Interviewer: The target is an RNA polymerase Rpb7-like N-terminal domain-containing protein from Aconoidasida, possibly a single domain: MYFVIEEWKNVIIKPSQLGPRYQQYIEDMLRNSVEGQCSVKYGYVICVIRIIHSEPGRVQDGTGMIVVKVKYQAIVFKPFKDEF

The starting binder is a nanobody: QWQLVESGGGLVQAGGSLRLSCTASGFTISNLYVGWYRQTAGNEREWVALIDSGGRAAYADSVKGRFTISRDNAKNTVYLQMNSLKPEDTAVYYCTATDLRRGYGRRTYWGQGTPVTVSS

Modelled complex:
């Protein structure tokens, strides 16, 4: 039903977001990308509890955006069957 | 314009009880997922309890049977009743409200926290 997971996600940020609010922008982008999303493996992500670890950002070729690989902890809801 | 405010924290002896309140203003908390989290100084935040949009409650193993989450939509408030408190329950307790409705601008609202100290 409800349970806690740990998982990785790549988040995309703009170079302009590399300022003093960098960690807050990463968290905001992570929440926007995973909260409320449904996956076959975990069901619905309800809320990100915290970021466990973020890797150094990497410039994406061709776009100039920054890709940050983030490990996070979240509470999820898994329905009674995985095929939902 | 929006606020999510926790209250009810304080100092209590082990074995005692406290009731935390989480009141929303500037938005309606009914039908949102509301969770309680706690954090001690220098430690990671942990999930404590959640009440879903349908009123179903879930609890972390460390608090099951001792804590009860409830919702009063008329007061725009969620409560955490904490019984049989232990020193390890000492933390700052945070309330969150999460809006998971698609097309309405998904958002998690966080409060400022209310400190709870349980003395032995």
């Amino acid at each position: 039903m409800y349970f806690v997971i740990e998982e990785w996600k790549n988040v995309i940020i703009k170079p302009s977001q590399l300022g003093p609010r960098y960690q807050q922008y990463i968290e905001d982008m992570l929440r926007n990308s995973v909260e409320g999303q449904c996956s076959v493996k975990y069901g619905y992500v309800i809320c990100v509890i915290r970021i466990i670890h973020s890797e150094p950002g990497r410039v994406q070729d061709g776009t100039g955006m920054i890709v940050v690989k983030v490990k996070y902890q979240a509470i999820v809801f898994k329905p009674f069957k995985d095929e939902f | 314009q929006w606020q999510l405010v926790e209250s009810g924290g304080g100092l209590v002896q082990a074995g005692g009880s406290l009731r935390l309140s989480c009141t929303a203003s500037g938005f309606t908390i009914s039908n949102l997922y509301v969770g309680w989290y706690r954090q001690t100084a220098g430690n990671e935040r942990e999930w404590v309890a959640l009440i879903d949009s349908g009123g179903r409650a879930a609890y972390a193993d460390s608090v099951k049977g001792r804590f009860t989450i409830s919702r009063d939509n008329a007061k725009n408030t969620v409560y955490l009743q904490m019984n049989s408190l232990k020193p390890e329950d000492t933390a700052v307790y945070y309330c969150t409200a999460t809006d998971l409705r698609r097309g309405y601008g998904r958002r998690t609202y966080w409060g400022q926290g209310t400190p709870v100290t349980v003395s032995s």

Where do they meet?

Designer: On a hydrophobic strand surface that includes the target's Y2, I46, C47, I49 and I75, bordered by its polar R31, N32 and E35. The binder uses all three CDR loops and some framework. Numbering is sequential along each chain, with no antibody scheme. Every structure and binding change here is a computational prediction, not an observation.

Interviewer: What does L100→F do in the binder's CDR3?

Designer: L100 rests on target I46. The variant comes out far behind the start in the prediction. It has no reliable pose, so contacts cannot explain why.

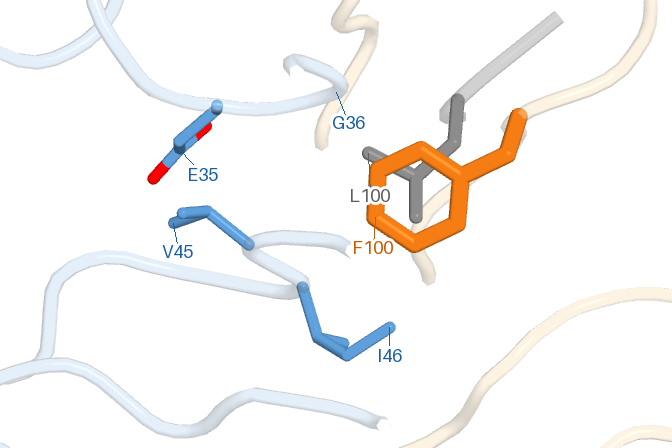
L100→F near target E35, G36, V45 and I46, with the old side chain gray, the new one orange and target residues blue. The close-ups each come from a single predicted structure, whose polar contacts are dashed; the text goes by what most predictions agree on, which may be fewer bonds.

Interviewer: And Y33→H, R102→I and R106→Q?

Designer: Y33, in CDR1, lies against target Y2 and I46, while the two CDR3 arginines have no lasting contact. This falls far behind, with no dependable placement. Histidine may cover that hydrophobic patch poorly, though its effect is not isolated.

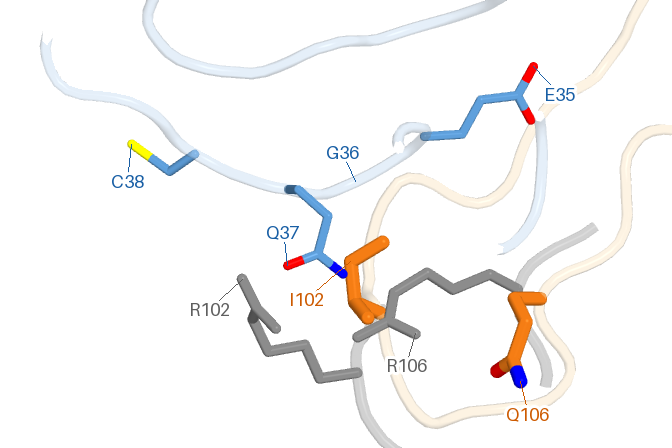
R102→I and R106→Q, overlaid on the earlier pose, near target E35, G36, Q37 and C38.

Interviewer: What about S30→I, T98→W and R106→Y?

Designer: T98, in CDR3, grazes target I46 and C47; S30, in CDR1, and R106 hold nothing steadily. The prediction puts this far behind and leaves its position uncertain. Tryptophan might be too bulky at 98.

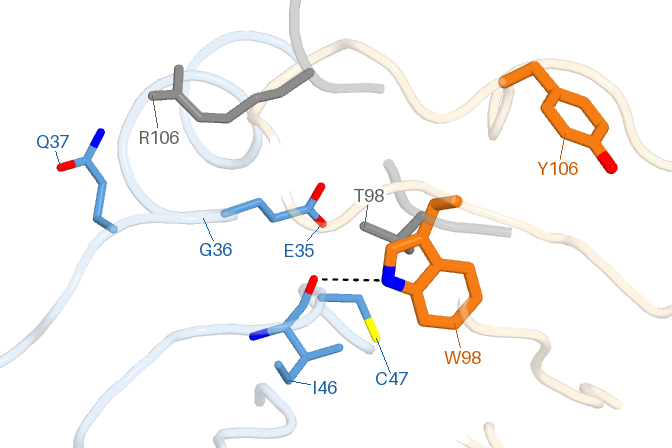
T98→W and R106→Y near target E35, I46 and C47.

Interviewer: How do Y33→F, T98→F and T108→Y fare?

Designer: Y33 covers target Y2 and I46, T98 skims I46 and C47, and T108, in CDR3, hydrogen-bonds to target E35. The variant comes out ahead in the prediction and becomes the running best.

F33 keeps the same partners, F98 packs against target I46 and C47, and Y108 lies along E35 while keeping the hydrogen bond. Elsewhere, binder R102 reaches target G36 and Q37, and Y104 meets target N32. The framework's Y37 and E44 lose their packing on target I49 and R50, and its R45 no longer sits near the like-charged target R31. Fuller coverage by aromatic rings probably helps, but no single replacement can take the credit.

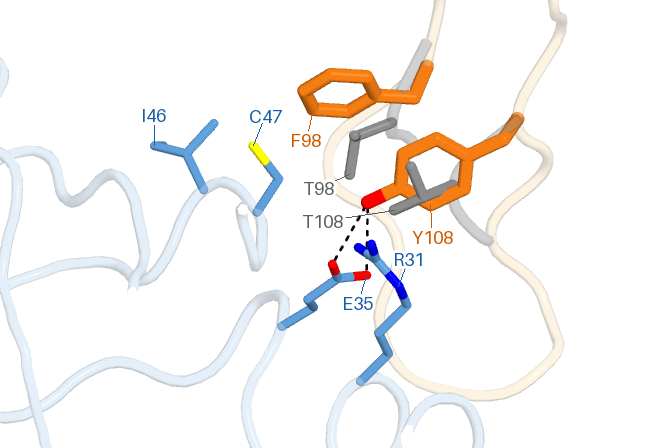
T108→Y and T98→F near target R31, E35, I46 and C47.

Interviewer: From there, what about S30→I, R56→M and L100→F?

Designer: S30 has no steady partner, R56 in CDR2 leans on target Y2 and F77, and L100 touches target I46. This also comes out ahead, and all three replacements carry forward.

I30 stays unengaged, M56 retains only target Y2, and F100 spans target Y44 and I46. The backbone of binder G105 gains a hydrogen bond to target N32, while R102 lets go of G36 and Q37. Since L100→F alone falls far behind in the starting design, its ring may need the surroundings the previous replacements create, or its companions may account for the gain.

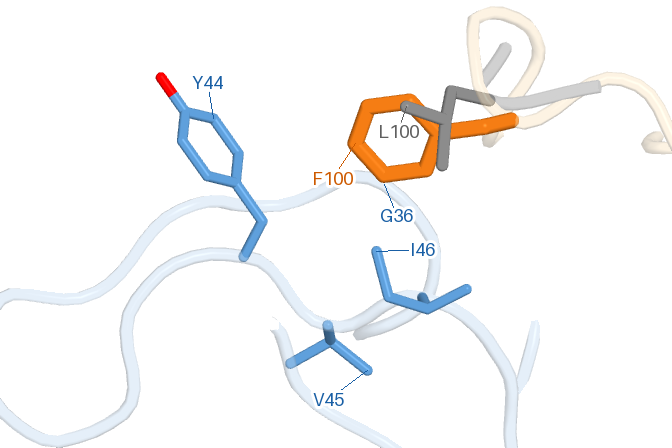
L100→F near target G36, Y44, V45 and I46.

Interviewer: What happens with L50→F, F98→Q and G103→L?

Designer: L50, in CDR2, sits on target I75, F98 covers I46 and C47, and G103, in CDR3, brushes target N32 and E35. The variant lands far behind the running best, without a trustworthy pose. Polar glutamine on a hydrophobic patch is one plausible cause, and crowding at 50 or 103 another.

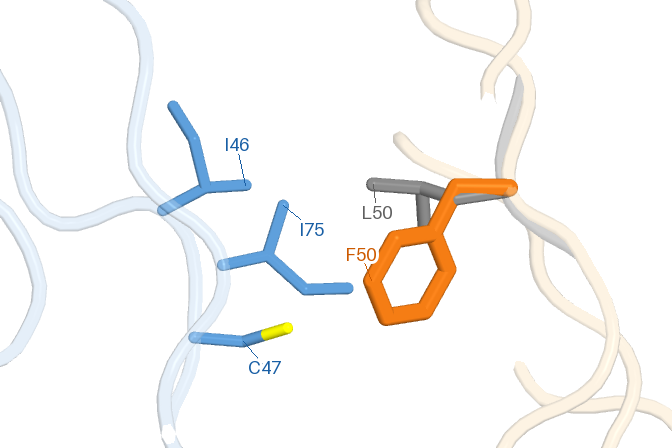
L50→F, overlaid on the earlier pose, near target I46, C47 and I75.

Interviewer: And F33→Y, M56→T and Y108→K?

Designer: F33 touches target Y2 and I46, M56 touches Y2, and Y108 now hydrogen-bonds to both target R31 and E35. In the prediction, this comes out behind.

Y33 adds a hydrogen bond to target Y2, and T56 still touches that ring. But K108 loses the tyrosine's bonds and brings positive charge near target R31, which may be the main cost. Binder E44's salt bridge to target R50 also goes, as does G105's bond to N32.

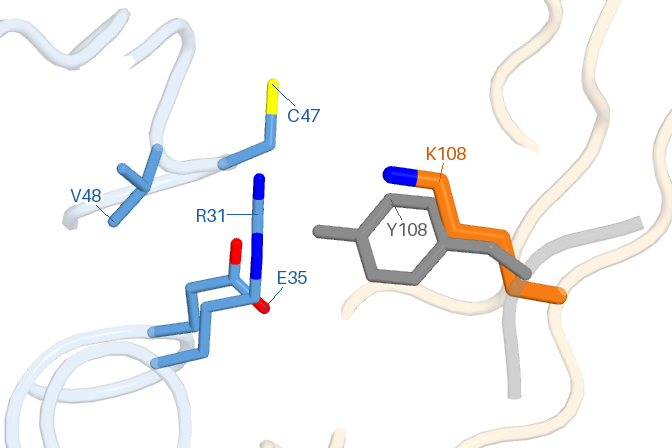
Y108→K near target R31, E35, C47 and V48.

Interviewer: What of M56→I, Y104→L and Y108→R?

Designer: M56 meets target Y2, Y104 in CDR3 rests on target N32, and Y108 links target R31 and E35. This comes out behind too. I56 keeps its partner, but L104 and G105 lose hold of N32. R108 forms a salt bridge with E35 yet sits near R31, so repulsion may offset the attraction.

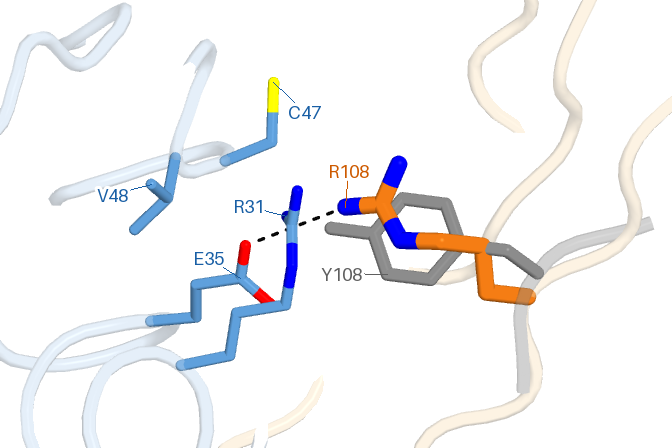
Y108→R near target R31, E35, C47 and V48.

Interviewer: What does A58→V do alone?

Designer: A58, in CDR2, touches target Y2. Valine comes out ahead in the prediction, giving a new running best. It keeps Y2 and also reaches target I75. The gain belongs to this replacement, probably because its two extra methyl groups fill space between those side chains.

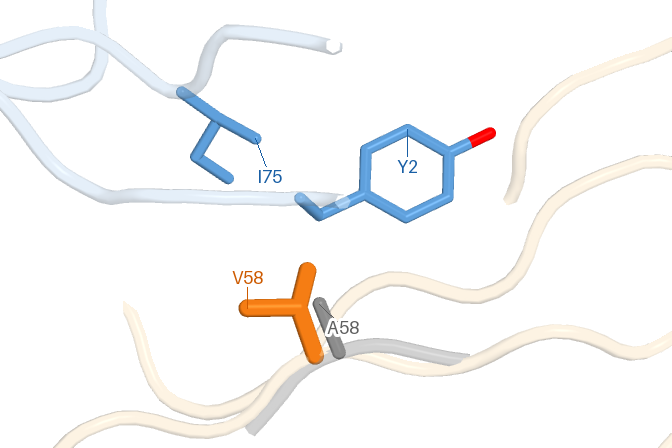
A58→V near target Y2 and I75.

Interviewer: How about D52→T, F100→T and G105→L?

Designer: D52, in CDR2, hydrogen-bonds to target Y2, F100 covers target Y44 and I46, and G105's backbone bonds to target N32. The result is far behind, with no settled pose. The threonines may give up the bond and the ring's coverage, and leucine may restrict a loop shape that glycine allows.

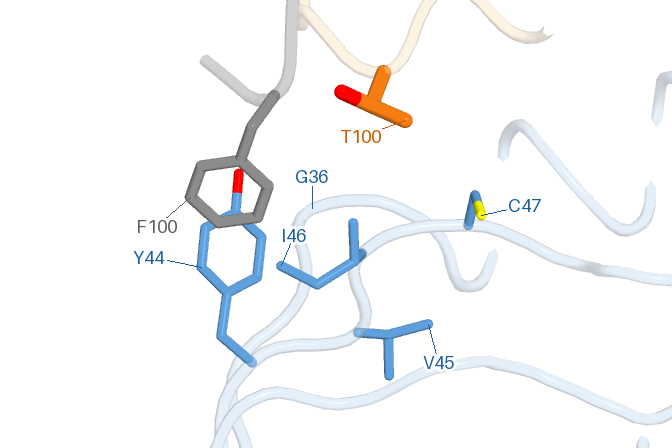
F100→T near target Y44, V45, I46 and C47.

Interviewer: And V58→A, F98→T and Y108→T?

Designer: These restore starting residues where V58 meets target Y2 and I75, F98 meets I46 and C47, and Y108 meets R31 and E35. The prediction places the variant far behind and cannot position it reliably. That suggests the larger side chains matter as a group.

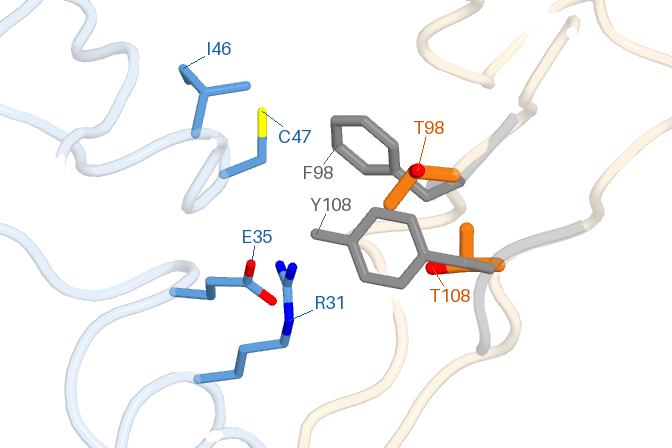
Y108→T and F98→T, overlaid on the earlier pose, near target R31, E35, I46 and C47.

Interviewer: What about M56→L?

Designer: M56 lies against target Y2. Leucine comes out about level, so methionine stays. L56 makes the same contact, and the two similarly sized nonpolar chains seem interchangeable here.

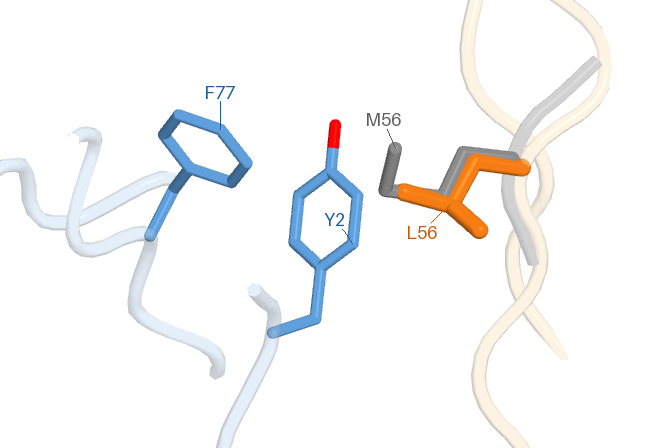
M56→L near target Y2 and F77.

Interviewer: How do F33→I, F98→L and Y108→K compare?

Designer: Both phenylalanines touch target I46, with F33 also on Y2 and F98 on C47; Y108 bonds to target R31 and E35. This comes out far behind, and its pose is unresolved. Smaller aliphatic chains may leave gaps around I46, and lysine may again be repelled by R31.

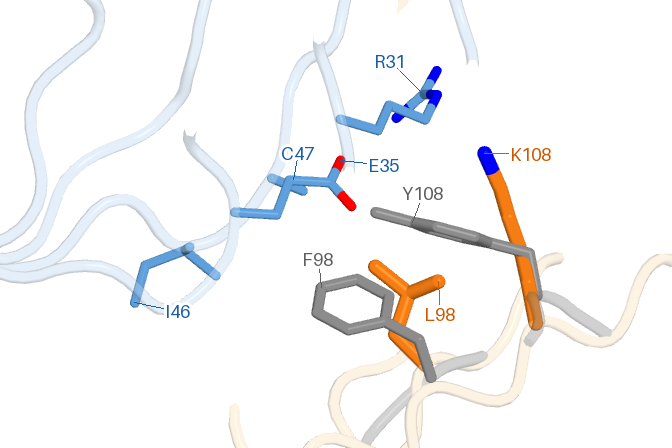
Y108→K and F98→L, overlaid on the earlier pose, near target R31, E35, I46 and C47.

Interviewer: And F98→L, F100→L and Y108→N?

Designer: F98 and F100 together cover target Y44, I46 and C47, while Y108 holds target R31 and E35. Again the prediction has the variant far behind, with no clear placement. Removing three rings probably sacrifices too much contact surface.

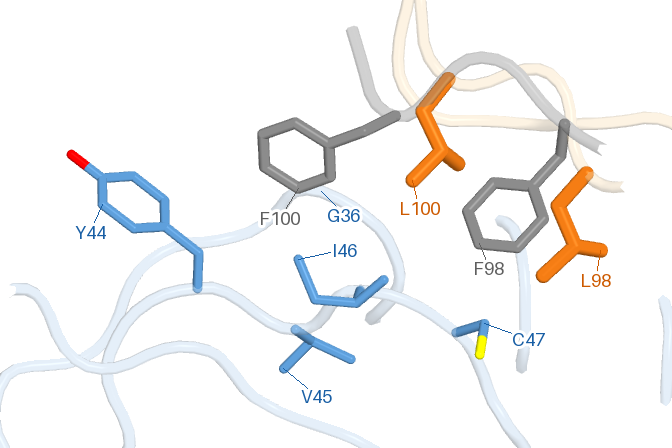
F100→L and F98→L near target Y44, I46 and C47.

Interviewer: What does D52→F do?

Designer: D52 both packs against target Y2 and hydrogen-bonds to it. This single replacement comes out far behind. There is no credible pose to inspect, but phenylalanine cannot make that bond and may be too large for the space.

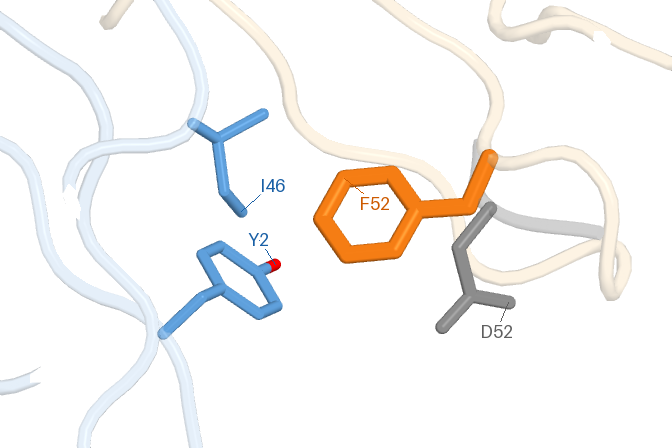
D52→F near target Y2 and I46.

Interviewer: What about F100→L, G103→N and Y104→I?

Designer: F100 spans target Y44 and I46, G103 skims target N32, E35 and G36, and Y104 leans on N32. The variant comes out behind. L100 keeps I46 but loses Y44, and neither N103 nor I104 has a steady partner. The reduced packing is a likely cause.

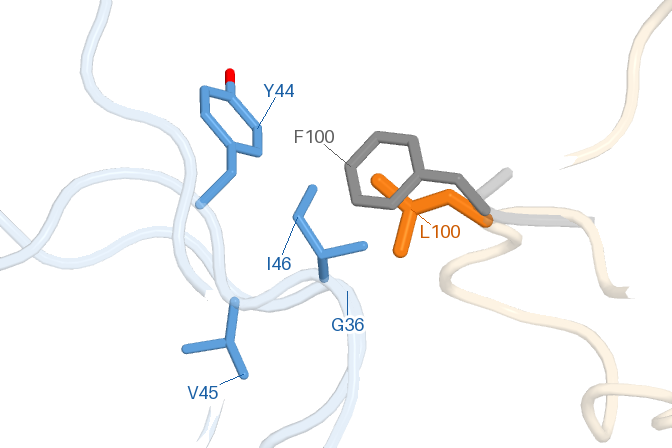
F100→L near target G36, Y44, V45 and I46.

Interviewer: And F98→E?

Designer: F98 covers target I46 and C47. Glutamate comes out far behind in the prediction. It loses that packing and puts negative charge near target E35. Binder G105 loses its bond to target N32, and binder R106 loses both its packing on E35 and its bond to I46's backbone. The ring therefore seems to support neighboring CDR3 contacts as well as its own.

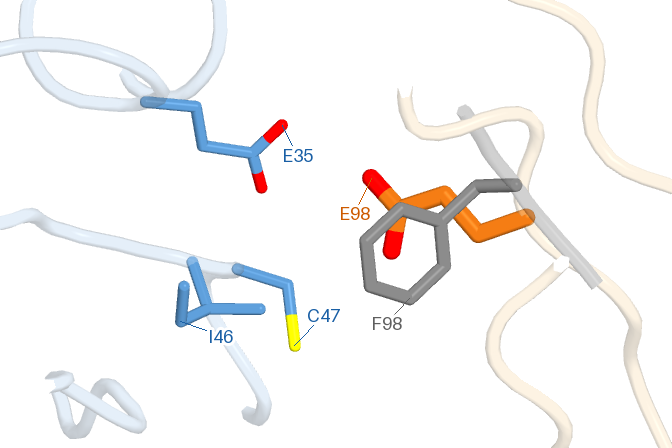
F98→E near target E35, I46 and C47.

Interviewer: How do L50→T, M56→V and F98→L fare?

Designer: L50 touches target I75, M56 target Y2, and F98 target I46 and C47. This ends up far behind. T50 and V56 keep their partners, but L98 hardly reaches its own, and binder Y104 and G105 both release target N32. Being hydrophobic may not be enough at 98, although the other replacements could contribute.

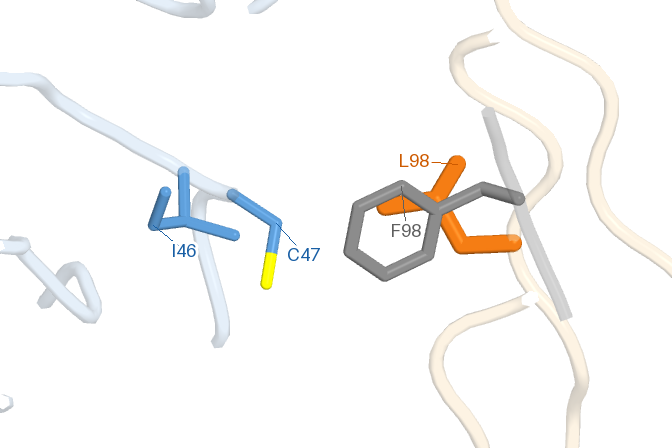
F98→L near target I46 and C47.

Interviewer: What about F100→L, Y104→R and Y108→D?

Designer: F100 rests on target Y44 and I46, Y104 on N32, and Y108 bonds to R31 and E35. The prediction puts this behind. L100 keeps both partners this time, while R104 has none. D108 forms a salt bridge with target R31 but loses E35; binder R106 loses its packing on E35 and sits near R31, and G105's bond to N32 disappears. The new salt bridge apparently cannot cover those losses.

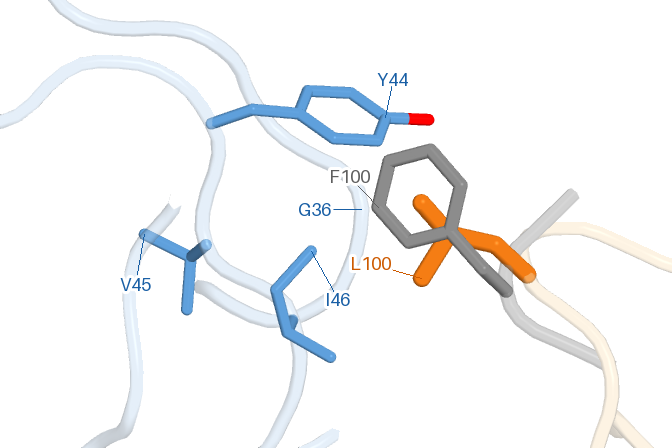
F100→L near target G36, Y44, V45 and I46.

Interviewer: Which design is best overall?

Designer: The one carrying S30→I, Y33→F, R56→M, A58→V, T98→F, L100→F and T108→Y: QWQLVESGGGLVQAGGSLRLSCTASGFTIINLFVGWYRQTAGNEREWVALIDSGGMAVYADSVKGRFTISRDNAKNTVYLQMNSLKPEDTAVYYCTAFDFRRGYGRRYYWGQGTPVTVSS

It comes out far ahead of the start in the prediction, with a confidently modelled interface.

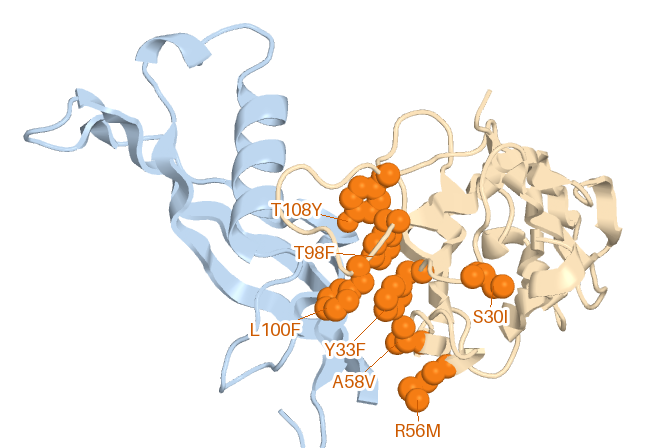
The whole final complex, with the target pale blue, the binder pale orange and side chains that differ from the start as orange spheres.

Interviewer: So what does this target want from a binder?

Designer: The predictions favor phenylalanines at binder 33, 98 and 100 around target I46, with the clearest evidence at 98 and a dependence on context at 100. Around target Y2 and I75, they favor valine at 58, a hydrogen-bonding aspartate at 52, and methionine or leucine at 56. Binder W47 and L50 complete the hydrophobic cover, and E44 pairs with target R50.

At the polar border, they favor a neutral tyrosine at 108 that bonds to both target R31 and E35. Binder Y104 and G105 engage target N32, while R106 holds E35 and the backbone of I46. They disfavor glutamate at 98 and phenylalanine at 52 and, judging from combined replacements, smaller side chains at 98, a charge at 108 or losing the ring at 104.